# Interface mutations in a minibinder against an arginine repressor

The target is an arginine repressor from an unclassified Armatimonadota bacterium.

Target sequence: MAILSEQRREVIRRLLASGQVKAQDDLVRMLKAQGYSATQSSISRDLRSLGAVRQNGRYVLPSRVSLPLGLDRSCVVAILPAGPHMLVVRTTIGSATRLALEVDNQGWEEVVGTVAGDDTIFIATPDAGAQTVLMKRLLPGVDRG

Starting binder sequence: QRKLRDEIFAALKEAMVREWGVSEENVENFLKILISLESDGERVEVPIVLPSGSIAFGRFRKPYLRQ

Modelled complex:
Amino acid sequence: MAILSEQRREVIRRLLASGQVKAQDDLVRMLKAQGYSATQSSISRDLRSLGAVRQNGRYVLPSRVSLPLGLDRSCVVAILPAGPHMLVVRTTIGSATRLALEVDNQGWEEVVGTVAGDDTIFIATPDAGAQTVLMKRLLPGVDRG
Amino acid sequence: QRKLRDEIFAALKEAMVREWGVSEENVENFLKILISLESDGERVEVPIVLPSGSIAFGRFRKPYLRQ
């Protein structure tokens, strides 16, 4: 299934904001594996269209605002453990991706990784103890550290 | 570490299939990209297209992806 170029650009924008894009070839391969119509020429055009530049060996967006450093838990609707390695977080619609980025930016060792859609985050934890700590960190009224 | 990664990936695959209806094949490809992606940072971020047409993002720490 081919994905529209606008959707591809949004994915690229998110990845540039994360600061992890060093080489176009990895981006091309990653996008193609996920069903995007991506060639080196199309990715190069997308990067120019987005205004991306290279700095210190990475592609960045110079007009981008600083990444959020807070943690806004007001969007959390529910937190559900699913075994010792998975914590399911339900959010208000449209909030999951931002909350997941905020959680990751905290640098907590309890978070192995996240996968975030529109209203759901799957948070991977190394064990049930770490999961319990993370649940407490995400509930209202818990010290944000 | 490899046993922990396998358990986490199994749990994640089950959750993504159940919650979003992604095919197991698509999740496996997503996970392979996470493992294979080289970056300078301690984290890897990979998108996956959901059956709804929306996009989910995975972001993982590289030490947990190795081994």

All structures and effects described here are computed predictions, and no binding was measured.

## The binder's strands and adjoining loops

Step 1 mutates binder glycine 58 to proline and tyrosine 64 to histidine. Gly58, in the second strand, grazes target Thr114 and Val115, while Tyr64 rests on target Val112. Predicted affinity falls sharply, and the starting design remains the parent, the design on which the next step builds. The binder shifts, and neither new residue keeps a steady contact. Proline probably distorts a strand that pairs with the target's backbone on either side of position 58, although the histidine may also contribute.

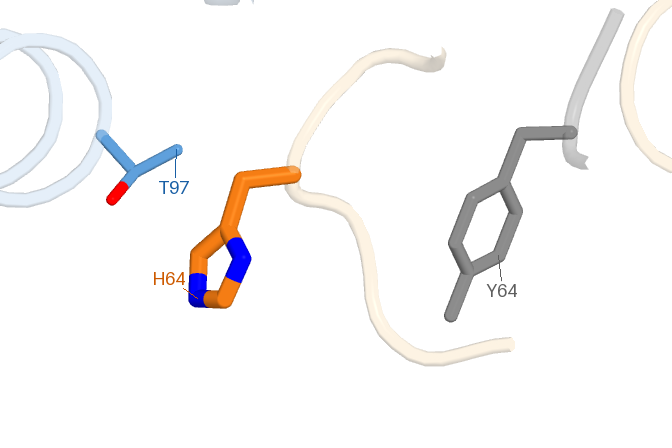
Tyrosine 64 to histidine near target Thr97, with the parent overlaid on the new pose, the old side chain gray, the new one orange and the target blue. Dashes in these pictures mark polar contacts in a single prediction; the discussion ignores those that don't recur across predictions.

Step 2 changes binder asparagine 29 to glutamine and valine 44 to serine. The original residues only brush target Gln34 and Gln20, respectively. Predicted binding is about the same, and the parent is kept. Gln29 has no stable partner and Ser44 remains marginal, which suggests that these positions contribute little.

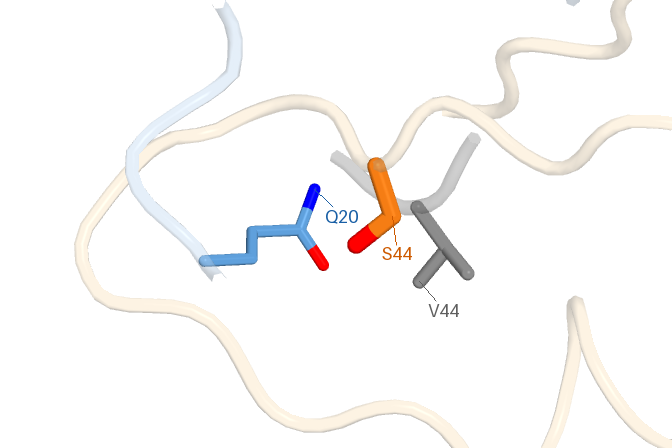
Valine 44 to serine, beside target Gln20.

## The first helix and nearby loop positions

In step 3, binder glutamate 19 goes to serine and glutamate 38 to tyrosine. Glu19 forms a salt bridge with target Arg90 and lies against Phe122, close to the like-charged Asp119; Glu38 has no consistent contact. Predicted affinity holds level, and neither mutation is retained. Ser19 gives up the salt bridge but still touches Phe122. Relief of the repulsion from Asp119 may offset the lost attraction.

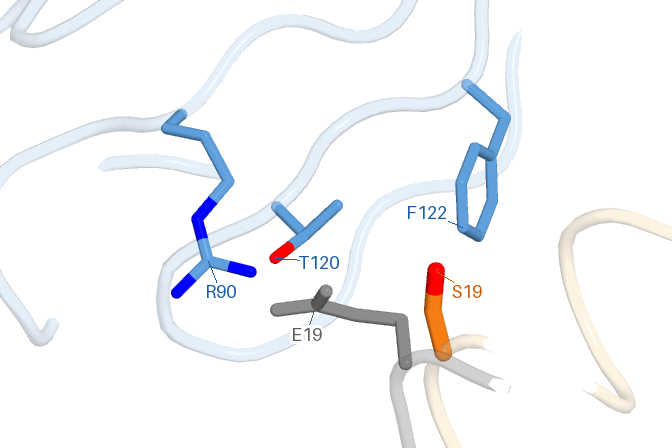
Glutamate 19 to serine, with target Arg90, Thr120 and Phe122.

Step 4 mutates binder alanine 11, which sits against target Met86, to phenylalanine. Predicted affinity rises, and this variant becomes the parent. Phe11 keeps the same partner, while binder Ile8, Trp20 and Leu37 gain contacts with target Ala124, Ala116 and Met30, respectively. An aromatic ring can cover more of a methionine than a methyl group can, and this, with the added packing elsewhere, plausibly explains the gain.

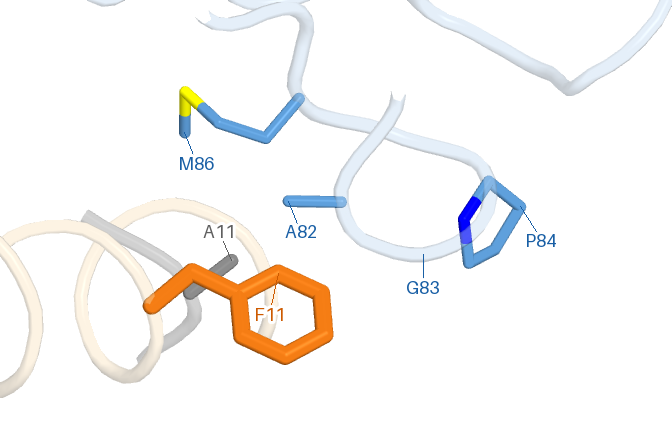
Alanine 11 to phenylalanine, with target Ala82, Gly83, Pro84 and Met86.

Step 5 changes binder glutamate 19 to lysine. In this parent, Glu19 adds a hydrogen bond with target Thr120 to its earlier contacts. Predicted binding is essentially unchanged, so the parent stands. Lys19 lies against target Thr120 and Phe122 and brings a positive charge near Arg90. Tolerance of a charge reversal suggests that the salt bridge is worth little overall.

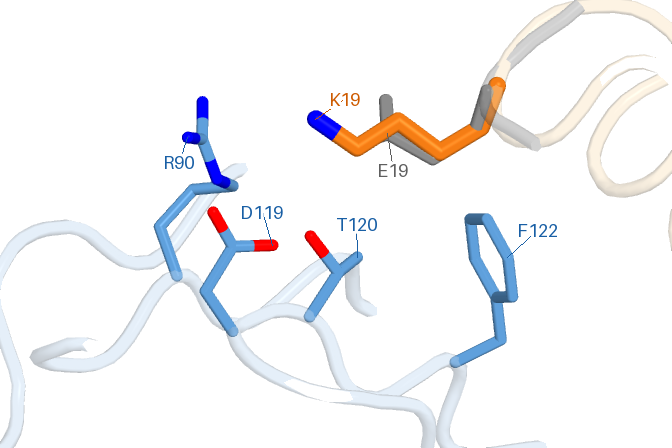
Glutamate 19 to lysine, with target Arg90, Asp119, Thr120 and Phe122.

Step 6 takes the same glutamate 19, the partner of target Arg90, to alanine. Again predicted affinity stays level, and the mutation is set aside. Ala19 retains only the contact with target Phe122, and binder Trp20 now reaches target Thr120. Modest packing against Phe122 appears sufficient here.

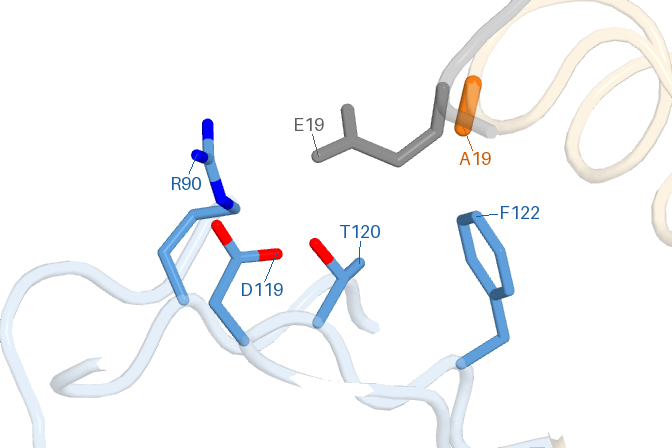
Glutamate 19 to alanine, among target Arg90, Asp119, Thr120 and Phe122.

Step 7 combines binder isoleucine 8 to valine with serine 39 to alanine. Ile8 nestles among target His85, Val112 and Ala124, whereas Ser39 skims target Gln20. Predicted binding is much weaker, and both mutations are dropped. Val8 keeps Ala124 but trades His85 and Val112 for target Met86, and Ala39 has no lasting contact. Distant polar links also disappear, including the salt bridge from binder Asp40 to target Lys22. A shorter side chain may seat the helix differently, but the mutations are not tested separately.

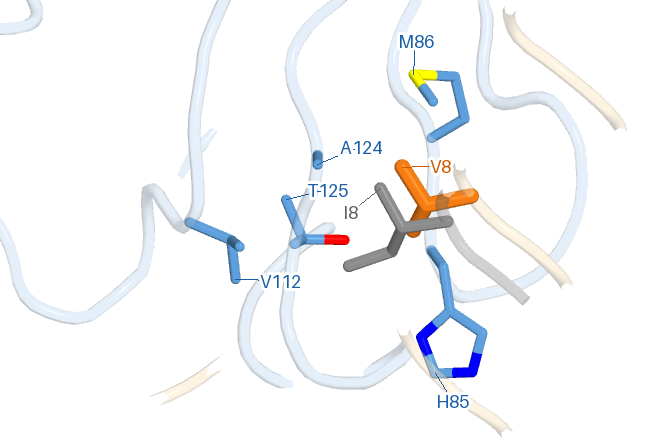
Isoleucine 8 to valine, with target His85, Met86, Val112 and Ala124.

## Helices and strands around the target's edge strand

Step 8 mutates binder phenylalanine 30 to tyrosine and isoleucine 48 to leucine. Phe30 leans on target Val115, and Ile48 just reaches target Gln34. Predicted affinity falls, leaving the parent in place. In a shifted pose, Tyr30 touches target Gln55 as well as Val115, Leu48 grazes Gln55, and binder Leu12 loses Val115. The added hydroxyl may favor a more polar setting, though either mutation could drive the movement.

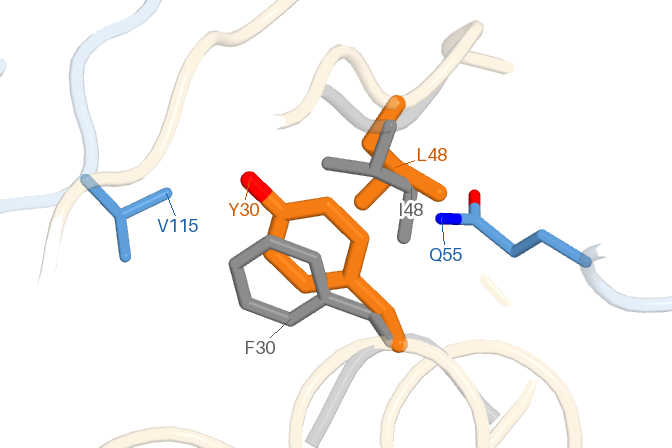
Phenylalanine 30 to tyrosine and isoleucine 48 to leucine near target Gln55 and Val115, with the parent overlaid on the new pose.

In step 9, binder glycine 58 goes to methionine and tyrosine 64 to tryptophan. Gly58 lightly touches target Thr114 and Val115, and Tyr64 covers target Val112. There is no appreciable change in predicted affinity, and the parent is kept. Met58 now packs against Val115 and Trp64 stays on Val112, but binder Phe30 loses Val115. One hydrophobic contact may simply replace another.

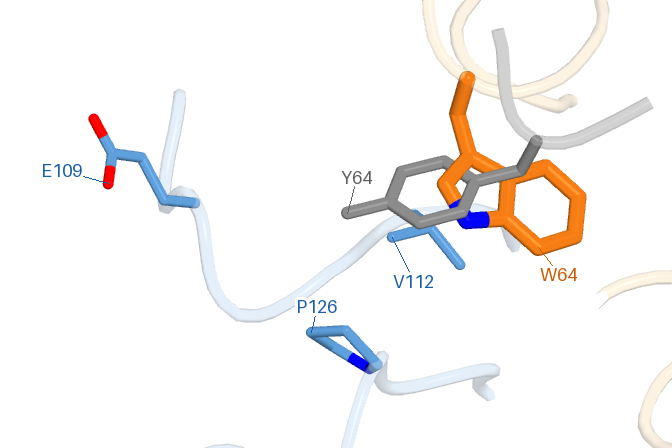
Tyrosine 64 to tryptophan, with target Glu109, Val112 and Pro126.

Step 10 pairs binder isoleucine 8 to leucine with phenylalanine 57 to tyrosine. Ile8 contacts target His85, Val112 and Ala124; Phe57 lies against target Arg14 and shares a backbone hydrogen bond with Ala116. Predicted binding is weaker, and the pair is discarded. Leu8 keeps the same partners, while Tyr57 preserves the backbone bond but leaves Arg14 for target Thr97. The more polar ring may suit the original site less well, although an effect of leucine's different branching cannot be excluded.

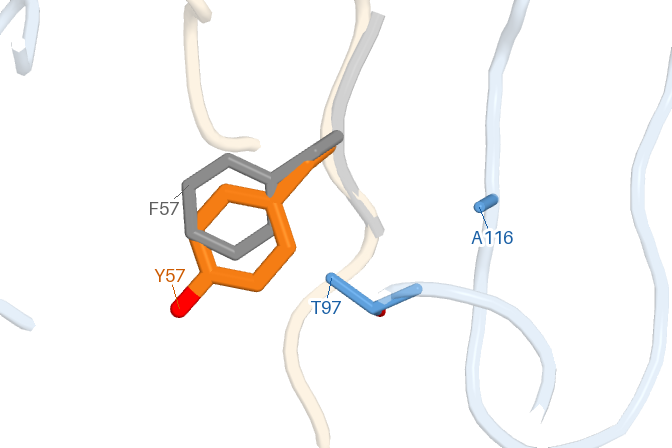
Phenylalanine 57 to tyrosine near target Thr97 and Ala116, with the parent overlaid on the new pose.

Step 11 changes binder phenylalanine 11 to glutamate and phenylalanine 57 to tryptophan. These rings rest on target Met86 and Arg14, respectively. Predicted affinity rises, and both mutations pass into the new parent.

Glu11 lies along target Gly83 to Met86, hydrogen bonding to the backbone of His85 and Met86 and to the His85 side chain, while binder Glu7 loses its own bond to His85. Trp57 spans target Val11, Arg14 and Leu15 and keeps the backbone bond to Ala116. A carboxylate suits the exposed backbone amides of a turn, and an indole offers a broad face to nonpolar helix side chains. Either or both could account for the gain.

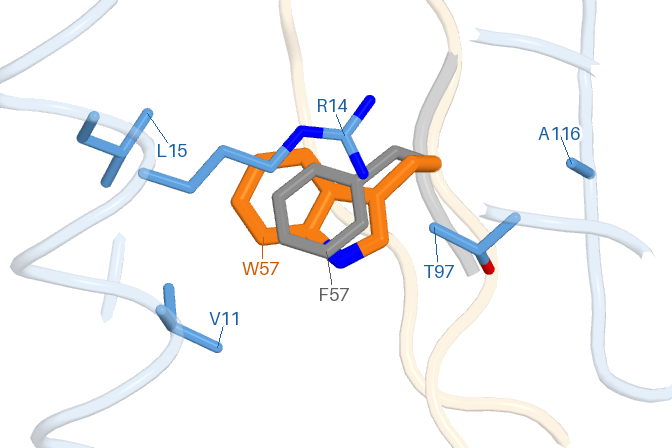
Phenylalanine 57 to tryptophan, with target Val11, Arg14, Leu15, Thr97 and Ala116.

Step 12 mutates binder tryptophan 57, which covers target Val11, Arg14 and Leu15, to histidine. Predicted affinity falls steeply, and Trp57 stays. The variant cannot be placed reliably on the target, so its contacts are unknown. A smaller, more polar ring probably covers this largely nonpolar patch poorly.

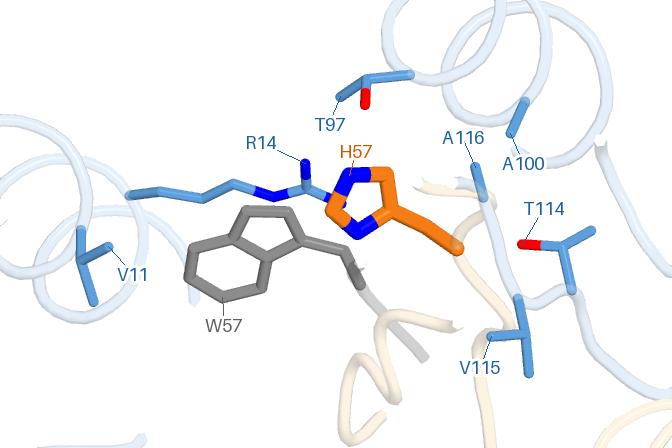
Tryptophan 57 to histidine, overlaid on the parent's pose, with target Val11, Arg14 and Thr114 to Ala116.

Step 13 combines binder valine 27 to alanine with tryptophan 57 to histidine. Val27 has no regular target partner, whereas Trp57 lies on the target helix around Arg14. Predicted binding is far weaker, and the parent is unchanged. Ala27 makes no steady contact either. His57 holds the backbone bond to target Ala116 but none of the tryptophan's packing, which suggests that strand pairing alone is insufficient at this position.

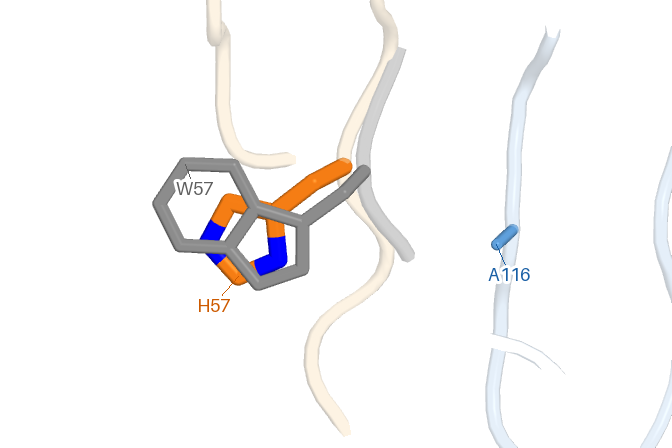
Tryptophan 57 to histidine beside target Ala116, with the parent overlaid on the new pose.

In step 14, binder isoleucine 8, now against target His85 and Val112, goes to lysine. The result is a large fall in predicted affinity, and Ile8 is retained. No dependable pose emerges from which to read contacts. The likely cost is that of placing a charge in a mostly hydrophobic site.

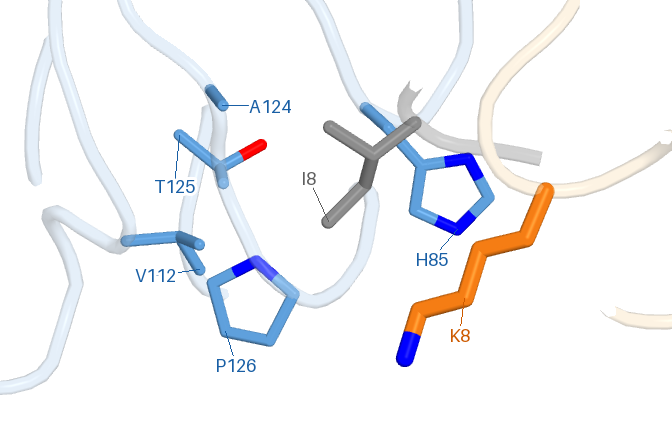
Isoleucine 8 to lysine, overlaid on the parent's pose, with target His85, Val112 and Ala124 to Pro126.

## The second strand and the first helix

Step 15 changes binder glutamate 19 to aspartate and isoleucine 55 to valine. Glu19 engages target Arg90 and Phe122, and Ile55 touches target Gln7 and Tyr36. Predicted affinity is comparable to the parent's, and neither mutation is adopted. Asp19 preserves both the salt bridge and the packing, while Val55 keeps Gln7 and exchanges Tyr36 for target Val11. The shorter residues appear to do much the same work.

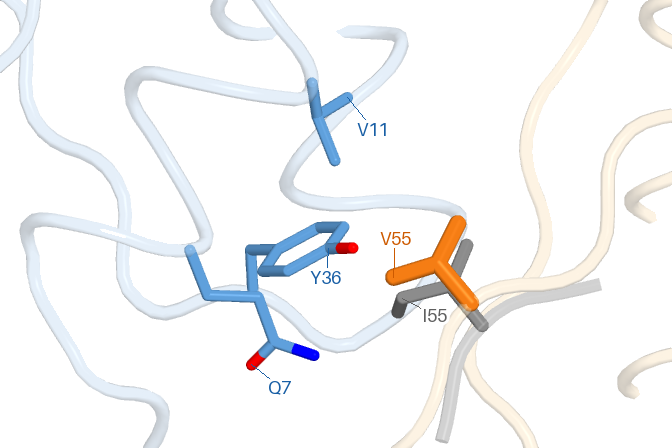
Isoleucine 55 to valine, with target Gln7, Val11 and Tyr36.

Step 16 mutates binder glycine 58, at the fringe of target Thr114 and Val115, to alanine. Predicted binding scarcely moves, so the parent remains. Ala58 touches the same residues just as lightly, and binder Phe30 loses Val115, as it does in the methionine variant. The position seems to accept a side chain without profiting from it.

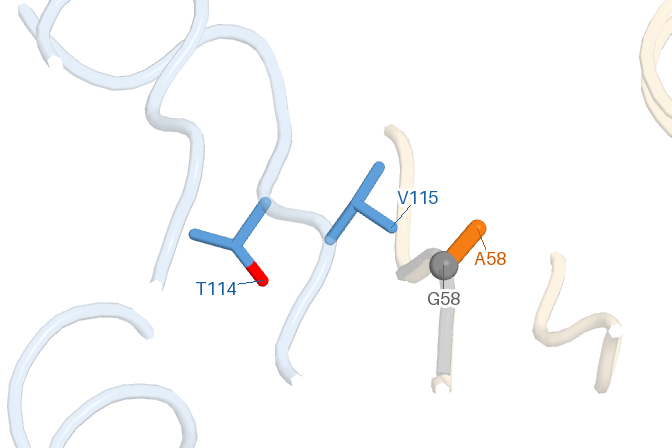
Glycine 58 to alanine, beside target Thr114 and Val115.

Step 17 joins binder leucine 12 to valine with glycine 58 to alanine. Leu12 bridges target Met86, Val115 and Phe122, while Gly58 grazes target Thr114 and Val115. Predicted affinity falls, and the variant is not kept. Val12 reaches only Met86, and Ala58 stays marginal. Because the alanine is neutral by itself, the loss probably comes from valine being too short to span this hydrophobic surface.

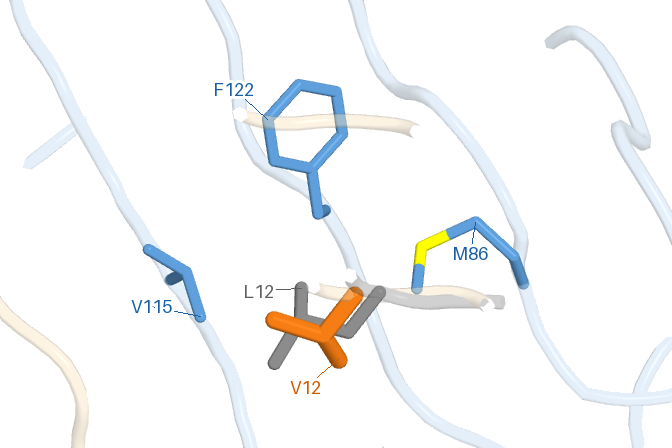
Leucine 12 to valine, with target Met86, Val115 and Phe122.

## The interface as a whole

The best design comes from step 11. Relative to the start it carries alanine 11 to glutamate and phenylalanine 57 to tryptophan, and its predicted binding is much stronger, with a confidently modelled interface.

Best binder sequence: QRKLRDEIFAELKEAMVREWGVSEENVENFLKILISLESDGERVEVPIVLPSGSIAWGRFRKPYLRQ

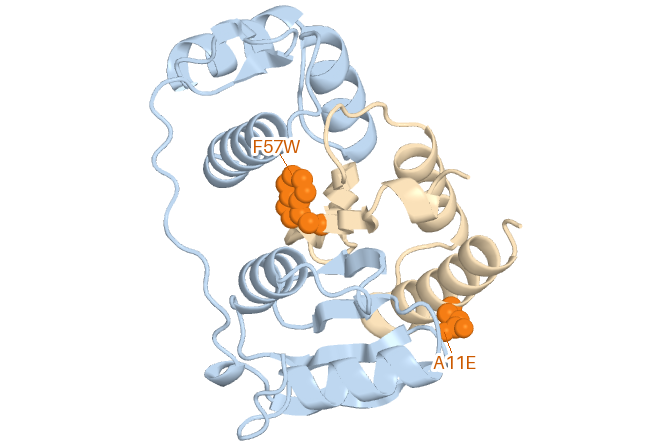
The whole complex, with the target pale blue, the binder pale orange and the mutated binder residues Glu11 and Trp57 as orange spheres.

The predictions favor a binder that pairs with the target's edge strand and packs hydrophobic side chains around it. Binder residues 57, 59 and 61 make backbone hydrogen bonds to target Ala116, Thr114 and Val112. Position 57 does best with a large aromatic, tryptophan, over target Val11, Arg14 and Leu15. On the binder's first helix, the preferred residues are isoleucine at 8, against target His85 and Val112, and leucine at 12, across target Met86, Val115 and Phe122. At binder position 11, phenylalanine improves on alanine, and glutamate offers hydrogen bonds to the target's His85 turn, though its benefit is not separated from that of Trp57.

The predictions argue most directly against histidine at binder position 57 and lysine at 8, and next against shortening Leu12. Proline at 58, valine or leucine at 8, and tyrosine at 30 or 57 are also suspect, on the evidence of paired mutations only. Binder position 19 accepts small, acidic or basic residues despite its salt bridge, so predicted affinity appears to depend more on well-fitted hydrophobic packing and a regular strand than on that charge pair.